Researcher: The target is a bacterial acylphosphatase.

Target sequence: MRVYFKASGRVQGVGFRWFVRDSALELKLSGWVRNLPGGDVEGEAQGPADKLERLLAEIKGGHDWARVTGLAQHEVPETRTGGDNFEIK

Starting minibinder: QSAENRRLRKELEKEFKKFRKQMRKLFRALKAKASSSESQKALAAFEKYYFKTSREFERAIERLASQ

Backbone model:
């Protein structure tokens, strides 16, 4: 399963992308995360549905300084994965 | 050279995470002490500048591994 997500709020300049990468790697998910010019953070993650649900929960509320006020998400087509690769773009 | 840069990136990320924790504590303490509208506005401006600068440091650290 692969999901697109976009987090809104205080999500840039607090180490949020590093947190998302570390969380995804711990869950053995592949994908990517990046800052958007408007202040949001977006990404994609691929792996088992239960691990993806855990990642999205960490994105929503697991970071100590970020304040996620909105989280958009939807399923996207899977891609060929490199296994454990999760990039900061 | 590229292996050295990945090691340096990991060390800088580790130290910058520690620095961010201290900065978070500082802003929380100062906000708890700021009672006037003027003080609250000055702290908000400082925090906004910190987030901007912190984004630049994050990007610089990330670039160490991109070569």
């Amino acid at each position: 399963m692969r999901v697109y997500f976009k987090a809104s709020g205080r999500v840039q300049g607090v180490g949020f992308r590093w947190f998302v990468r570390d969380s995804a790697l711990e869950l053995k998910l592949s994908g990517w995360v990046r800052n958007l010019p408007g202040g949001d953070v977006e990404g994609e993650a691929q792996g088992p549905a239960d691990k993806l649900e855990r990642l999205l929960a960490e994105i929503k509320g697991g970071h100590d300084w970020a304040r996620v006020t909105g989280l958009a998400q939807h399923e996207v087509p899977e891609t060929r994965t490199g296994g454990d690769n999760f990039e900061i773009k | 050279q590229s292996a050295e840069n990945r090691r340096l990136r990991k060390e800088l990320e580790k130290e910058f995470k520690k620095f961010r924790k201290q900065m978070r504590k500082l802003f929380r303490a100062l906000k708890a002490k700021a009672s006037s509208s003027e003080s609250q506005k000055a702290l908000a401006a400082f925090e906004k500048y910190y987030f901007k600068t912190s984004r630049e440091f994050e990007r610089a650290i990330e670039r160490l591994a991109s070569q």

Modeller: Every structure and outcome here is predicted, and none rests on a binding measurement.

Researcher: What does A44E do to the binder?

Modeller: It is far inferior to the starting design by the score. A44, in the second helix, makes no lasting contact with the target, yet with glutamate there the binder has no reliably predicted placement. The contacts don't explain why.

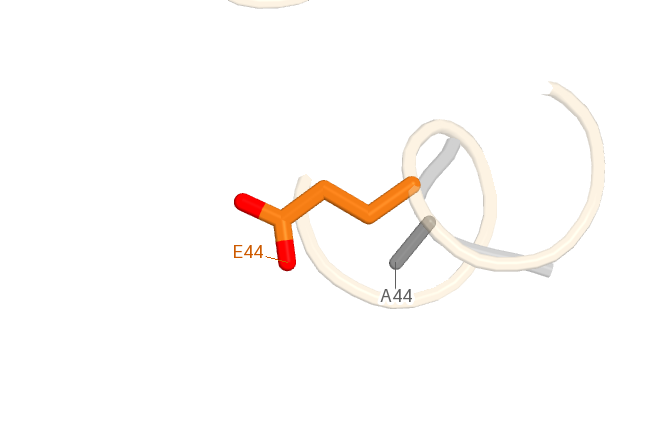
A44E overlaid on the earlier pose, with no target residue near enough to draw; close-ups show old side chains in gray, new ones in orange and target residues in blue. Only one of the repeated predictions is pictured each time, with dashes for its possible hydrogen bonds; a bond that most other predictions lack is treated as absent in the text.

Researcher: And E47F, further along that helix?

Modeller: By the score, it is much inferior. Binder E47 only grazes target R10 and W65, and with phenylalanine the docking becomes uncertain. A negative charge near R10 may matter even without close contact.

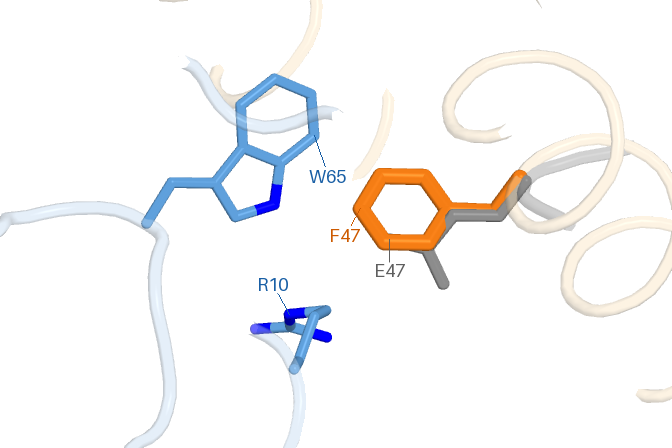
E47F overlaid on the earlier pose, with target R10 and W65.

Researcher: What about F16W, in the first helix?

Modeller: That variant is inferior by a wide margin. Binder F16 rests against target W18, whereas tryptophan only brushes target G15. Binder E13 gains a hydrogen bond to W18 and R20 gains contacts too, but K17 and S54 lose packing. The larger ring may not fit where phenylalanine does.

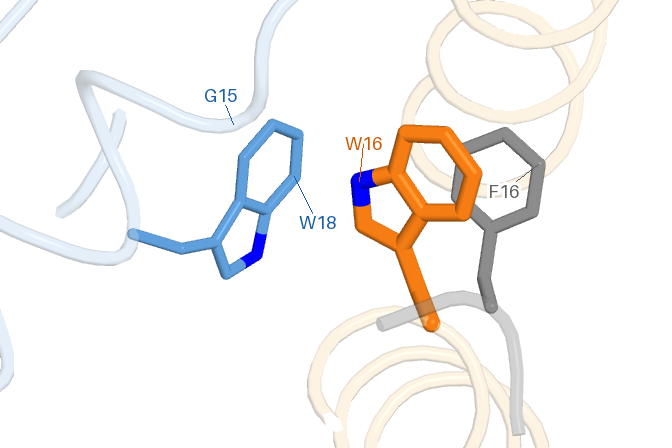
F16W with target G15 and W18.

Researcher: How does K31A+R55L fare?

Modeller: The score marks it as far inferior. Binder K31 lies near the likewise positive target R10, and binder R55 leans on target Q12. Removing a repulsion should help in principle, but no dependable pose emerges, and the two replacements can't be judged separately.

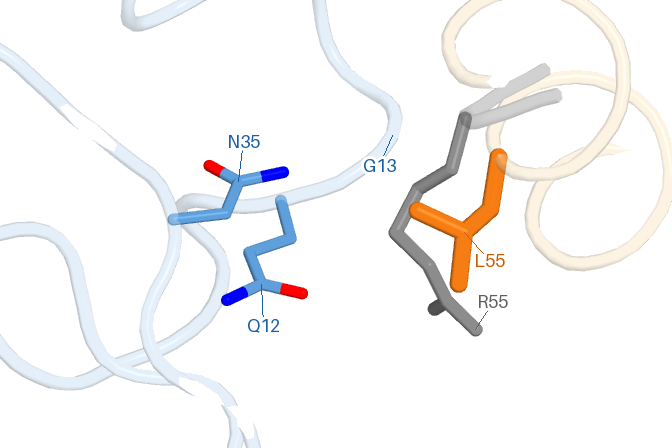
R55L with target Q12, G13 and N35.

Researcher: Suppose the charges are kept, with R55K+R59K?

Modeller: The result is greatly inferior. Of these second-helix arginines, only R55 steadily touches the target, at Q12. Lysine keeps the charge but lacks the flat guanidinium group, and the binder's position becomes doubtful. Either replacement could be responsible.

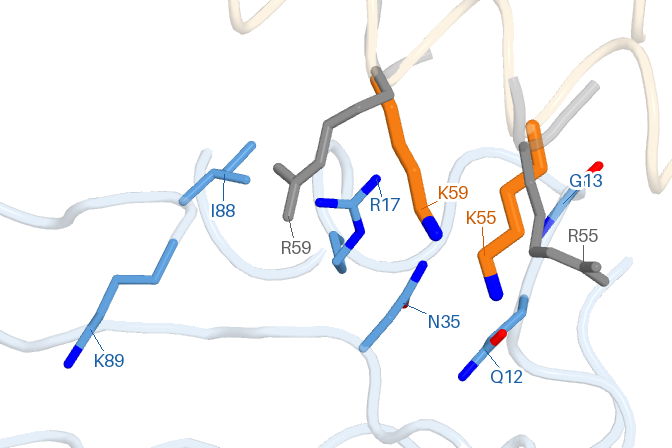
R55K+R59K overlaid on the earlier pose, with target residues including Q12, G13 and R17.

Researcher: What happens with E62V?

Modeller: It comes out much inferior by the score. Near the end of the second helix, E62 forms a salt bridge with target R17, hydrogen-bonds to W18 and lies against I88. Valine can make neither polar interaction, which may be why no convincing complex is predicted.

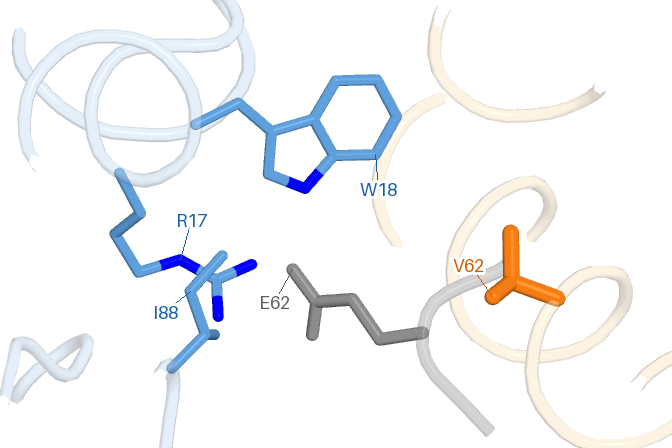
E62V overlaid on the earlier pose, with target R17, W18 and I88.

Researcher: And Y50L?

Modeller: This is far inferior, so the starting design remains the best design so far. Binder Y50, midway along the second helix, sits against W65 in a target loop. Leucine leaves the pose unresolved, perhaps because it offers that tryptophan no broad aromatic face.

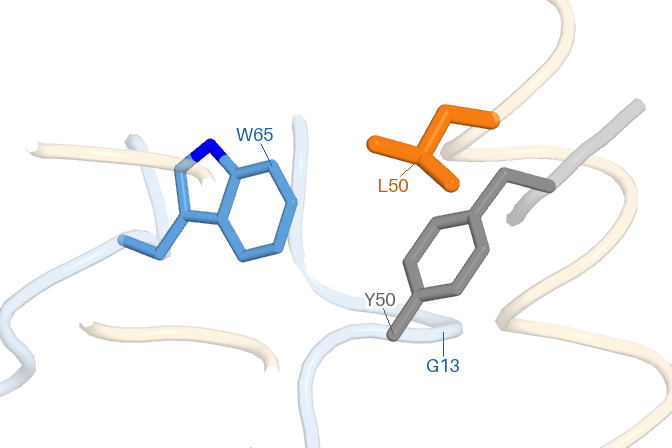
Y50L with target G13 and W65.

Researcher: What does K10E+F51R give?

Modeller: It is plainly superior by the score and becomes the best design so far. Binder position 10, in the first helix, has no steady target contact before or after. Binder F51 touches target R10, V14 and W65, while arginine keeps only R10, despite their like charges.

Other contacts rearrange. Binder E13 gains a hydrogen bond to target W18, and binder F16 reaches target G15. Binder R20 leaves target V14 and takes over the salt bridge to D22 from binder K17, which also loses W18. The gain may come from this resettling, but neither replacement can be credited alone.

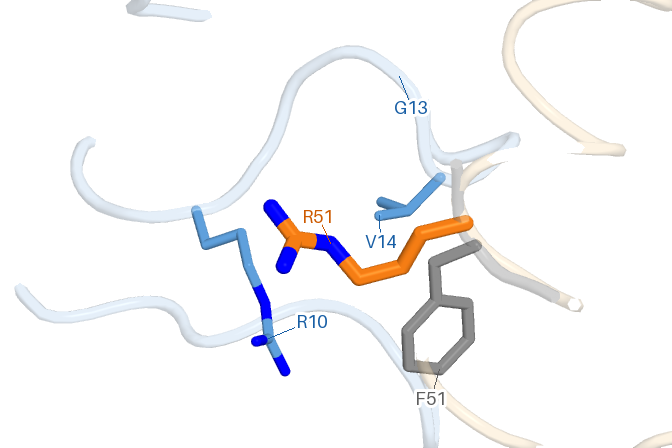
F51R with target R10, G13 and V14, the old binder overlaid on the new pose.

Researcher: With both carried forward, what does R55A do?

Modeller: The score is essentially unchanged, and R55 stays. It now rests on target G13, which alanine hardly reaches. Meanwhile, binder M23 and R24 gain packing on target W65, and binder Y50 on H63. The arginine seems dispensable in this design, or the new contacts offset its loss.

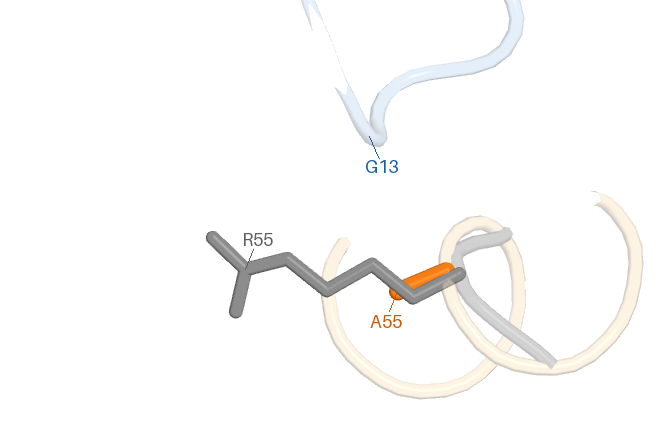
R55A with target G13.

Researcher: How about E47Q+E58I?

Modeller: That pair is far inferior to the best design so far. Binder E47 now makes a salt bridge with target R10 and touches W65. Binder E58, also in the second helix, hydrogen-bonds to the backbone of target V14 and G15, pairs with R17 and lies against G13 and W18. The variant removes both charges and has no trustworthy pose. Isoleucine also cannot accept those hydrogen bonds, though its share of the loss is unknown.

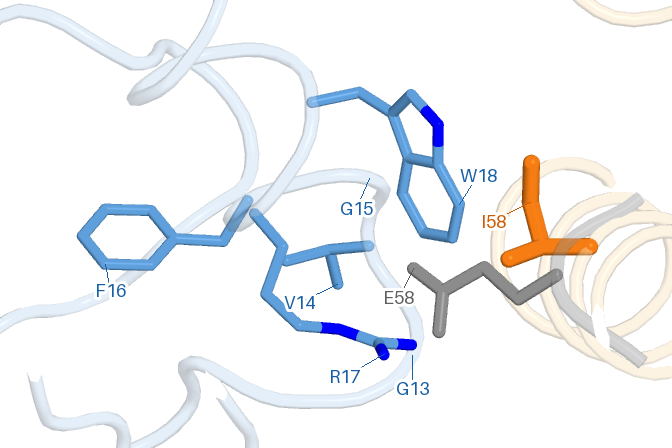
E58I overlaid on the earlier pose, with target G13 through W18.

Researcher: And R20A+E62D?

Modeller: By the score, the variant is heavily inferior. Binder R20, in the first helix, lies on target W18 and pairs with D22, while binder E62 pairs with target R17. Alanine gives up the long charged side chain, and aspartate shortens the acid. The docking is uncertain, and this variant alone can't show which matters.

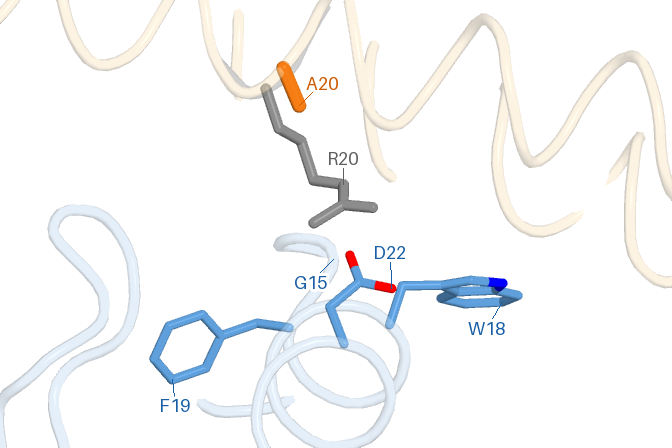
R20A overlaid on the earlier pose, with target G15, W18, F19 and D22.

Researcher: What comes of E58D+I61Y?

Modeller: A much inferior design. Binder D58 keeps the salt bridge to target R17 but loses the backbone hydrogen bonds and the packing on G13 and W18. Binder Y61 touches W18, as isoleucine does. Binder R24 gains a salt bridge to target D64, while binder E13 loses its hydrogen bond to W18. Aspartate is probably too short to reach the loop, although the bulkier tyrosine may contribute.

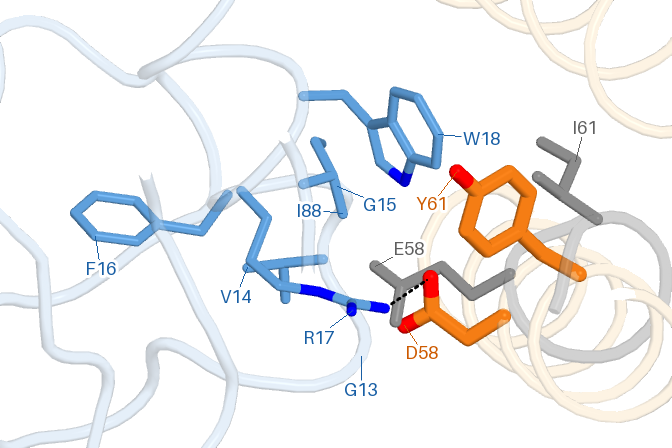
E58D+I61Y with target G13 through W18 and I88.

Researcher: What about E62W?

Modeller: The score puts it far inferior. Tryptophan removes the binder's salt bridge from this position to target R17, and no clear placement is found. Together with the valine result, this suggests that the site prefers an acid to a hydrophobic group.

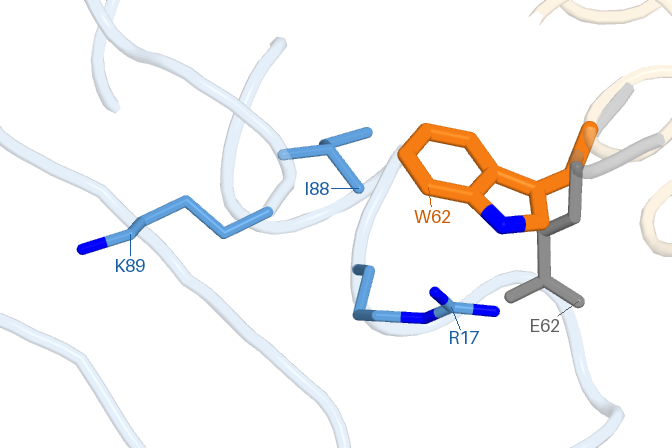
E62W overlaid on the earlier pose, with target R17, I88 and K89.

Researcher: How does F27L+E47Y compare?

Modeller: It is inferior by a large margin. In the first helix, L27 keeps phenylalanine's contact with target W65 and adds D64. Binder Y47 trades the salt bridge to target R10 for a hydrogen bond and lies against R10, V14 and W65. Binder R51 also loses its repulsion with R10. These contacts look reasonable, so the cost may lie in losing the ring at 27, the charge at 47, or both.

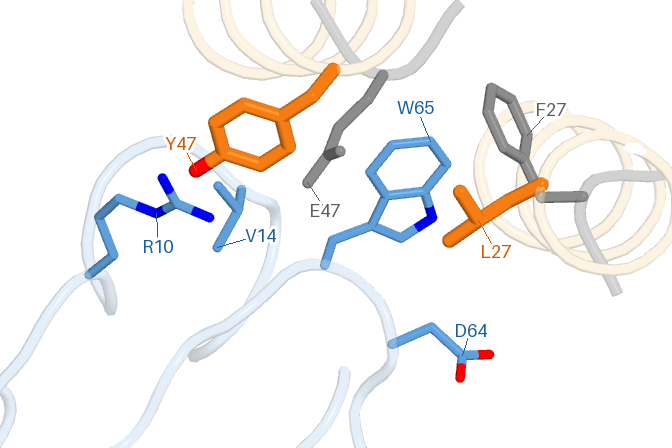
F27L+E47Y with target R10, V14, D64 and W65.

Researcher: And E13M?

Modeller: That proves far inferior by the score. Binder E13, early in the first helix, lies against target W18, hydrogen-bonds to it and forms a salt bridge with R21. Methionine has similar reach, yet the pose is undetermined, so the carboxylate appears to be what counts.

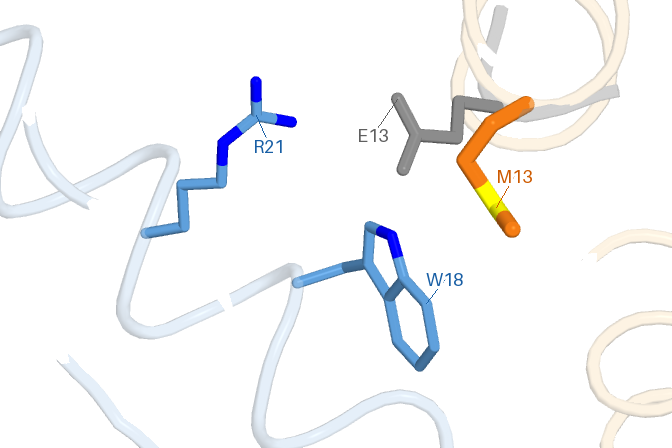
E13M overlaid on the earlier pose, with target W18 and R21.

Researcher: What does E13L+E62D do?

Modeller: It too is greatly inferior, with no well-defined complex. Leucine cannot supply binder E13's polar bonds to target W18 and R21, and aspartate shortens the side chain facing target R17. The methionine result makes position 13 the likelier cause.

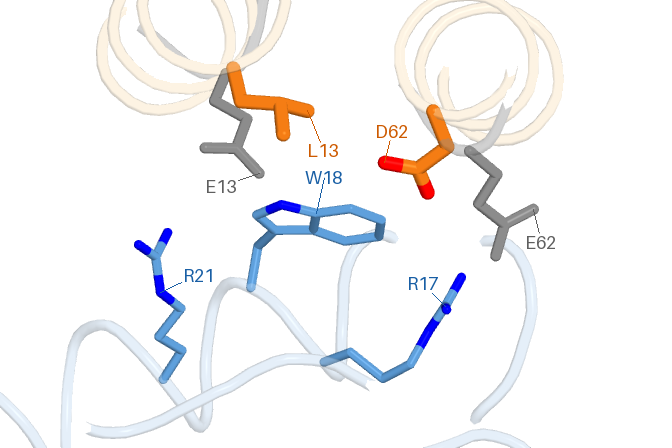
E13L+E62D overlaid on the earlier pose, with target R17, W18 and R21.

Researcher: How about R55I+E58K?

Modeller: The score rates it much inferior, and the binder's placement is unreliable. Isoleucine replaces the arginine resting on target G13. Lysine puts a positive charge where binder E58 meets target R17 and the loop backbone. Since alanine is tolerated at 55, I suspect the charge reversal, though the helix may also dislike branched isoleucine.

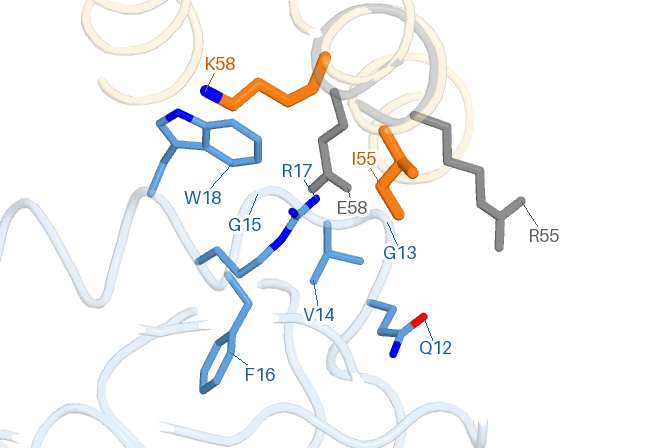
R55I+E58K overlaid on the earlier pose, with target Q12 through W18.

Researcher: And F16H?

Modeller: Histidine there is far inferior. Binder F16 nestles against target G15 and W18, and the smaller, more polar ring yields no credible pose. Given the tryptophan result, both size and hydrophobicity seem to matter.

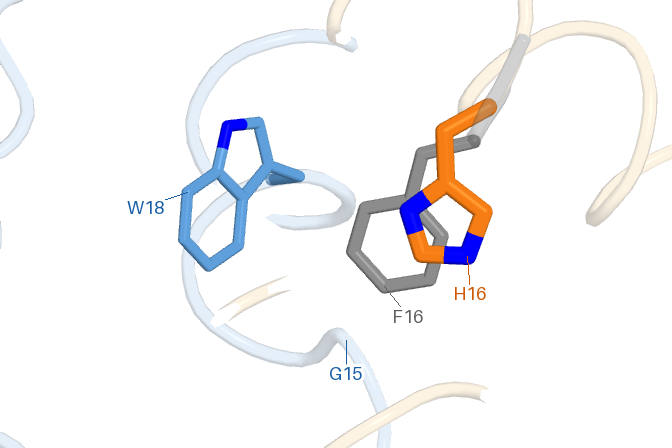
F16H overlaid on the earlier pose, with target G15 and W18.

Researcher: What does E62D do alone?

Modeller: It is clearly superior by the score and is carried forward. Aspartate keeps the salt bridge to target R17, and binder M23 and R24 gain packing on target W65. The shorter acid may let the binder settle better, but R55A gains that packing too without improving, so the contacts don't fully explain it. The result also points to R20A and E13L as the harmful partners in the earlier pairs.

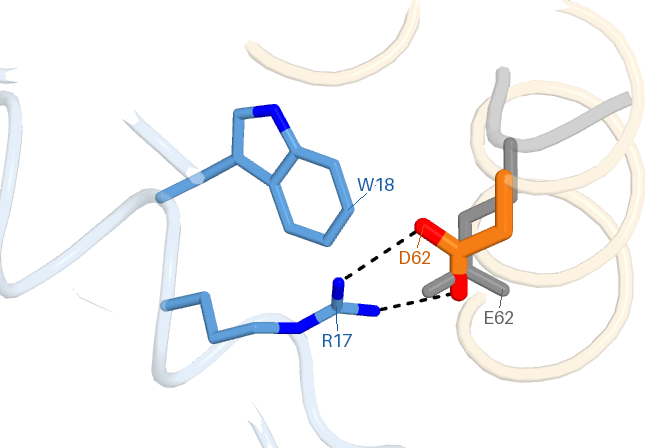
E62D with target R17 and W18.

Researcher: Which design is best overall?

Modeller: The one carrying K10E+F51R+E62D. By the score it is far superior to the start, and its interface is predicted with confidence.

Final sequence: QSAENRRLREELEKEFKKFRKQMRKLFRALKAKASSSESQKALAAFEKYYRKTSREFERAIDRLASQ

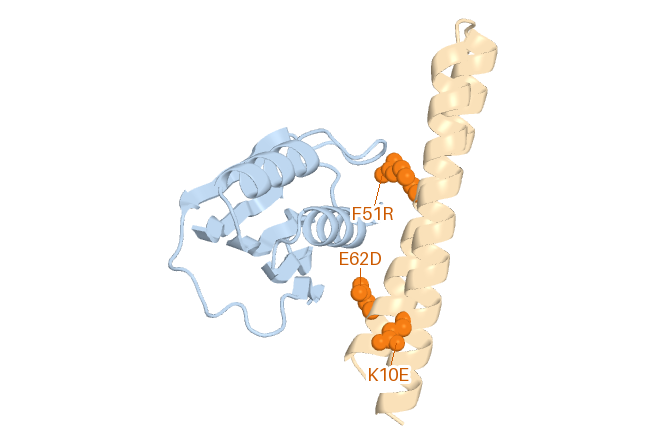
The final complex, with the target in pale blue, the binder in pale orange and side chains that differ from the start as orange spheres.

Researcher: What does this target want from a binder?

Modeller: The predictions favor acids facing its arginines. Binder E13 pairs with target R21, binder E47 with R10, and binder E58 and D62 with R17. Length matters: position 62 does best with aspartate, while 58 seems to need glutamate to reach the backbone of the target's G13 to G15 loop.

They also favor covering the target's two tryptophans, W18 with binder F16 and I61, and W65 with binder M23, F27 and Y50. Phenylalanine at 16 and tyrosine at 50 are worth keeping. Binder R20 supplies a positive partner for target D22, and binder R24 and R28 do so for D64. Binder E10 and R51 are supported only as a pair, while 55 tolerates alanine.

The predictions argue against neutralizing or reversing the interface acids, resizing the ring at binder position 16, or putting glutamate at 44. Extra hydrophobic contact appears to be a poor trade for a well-placed charge on this surface.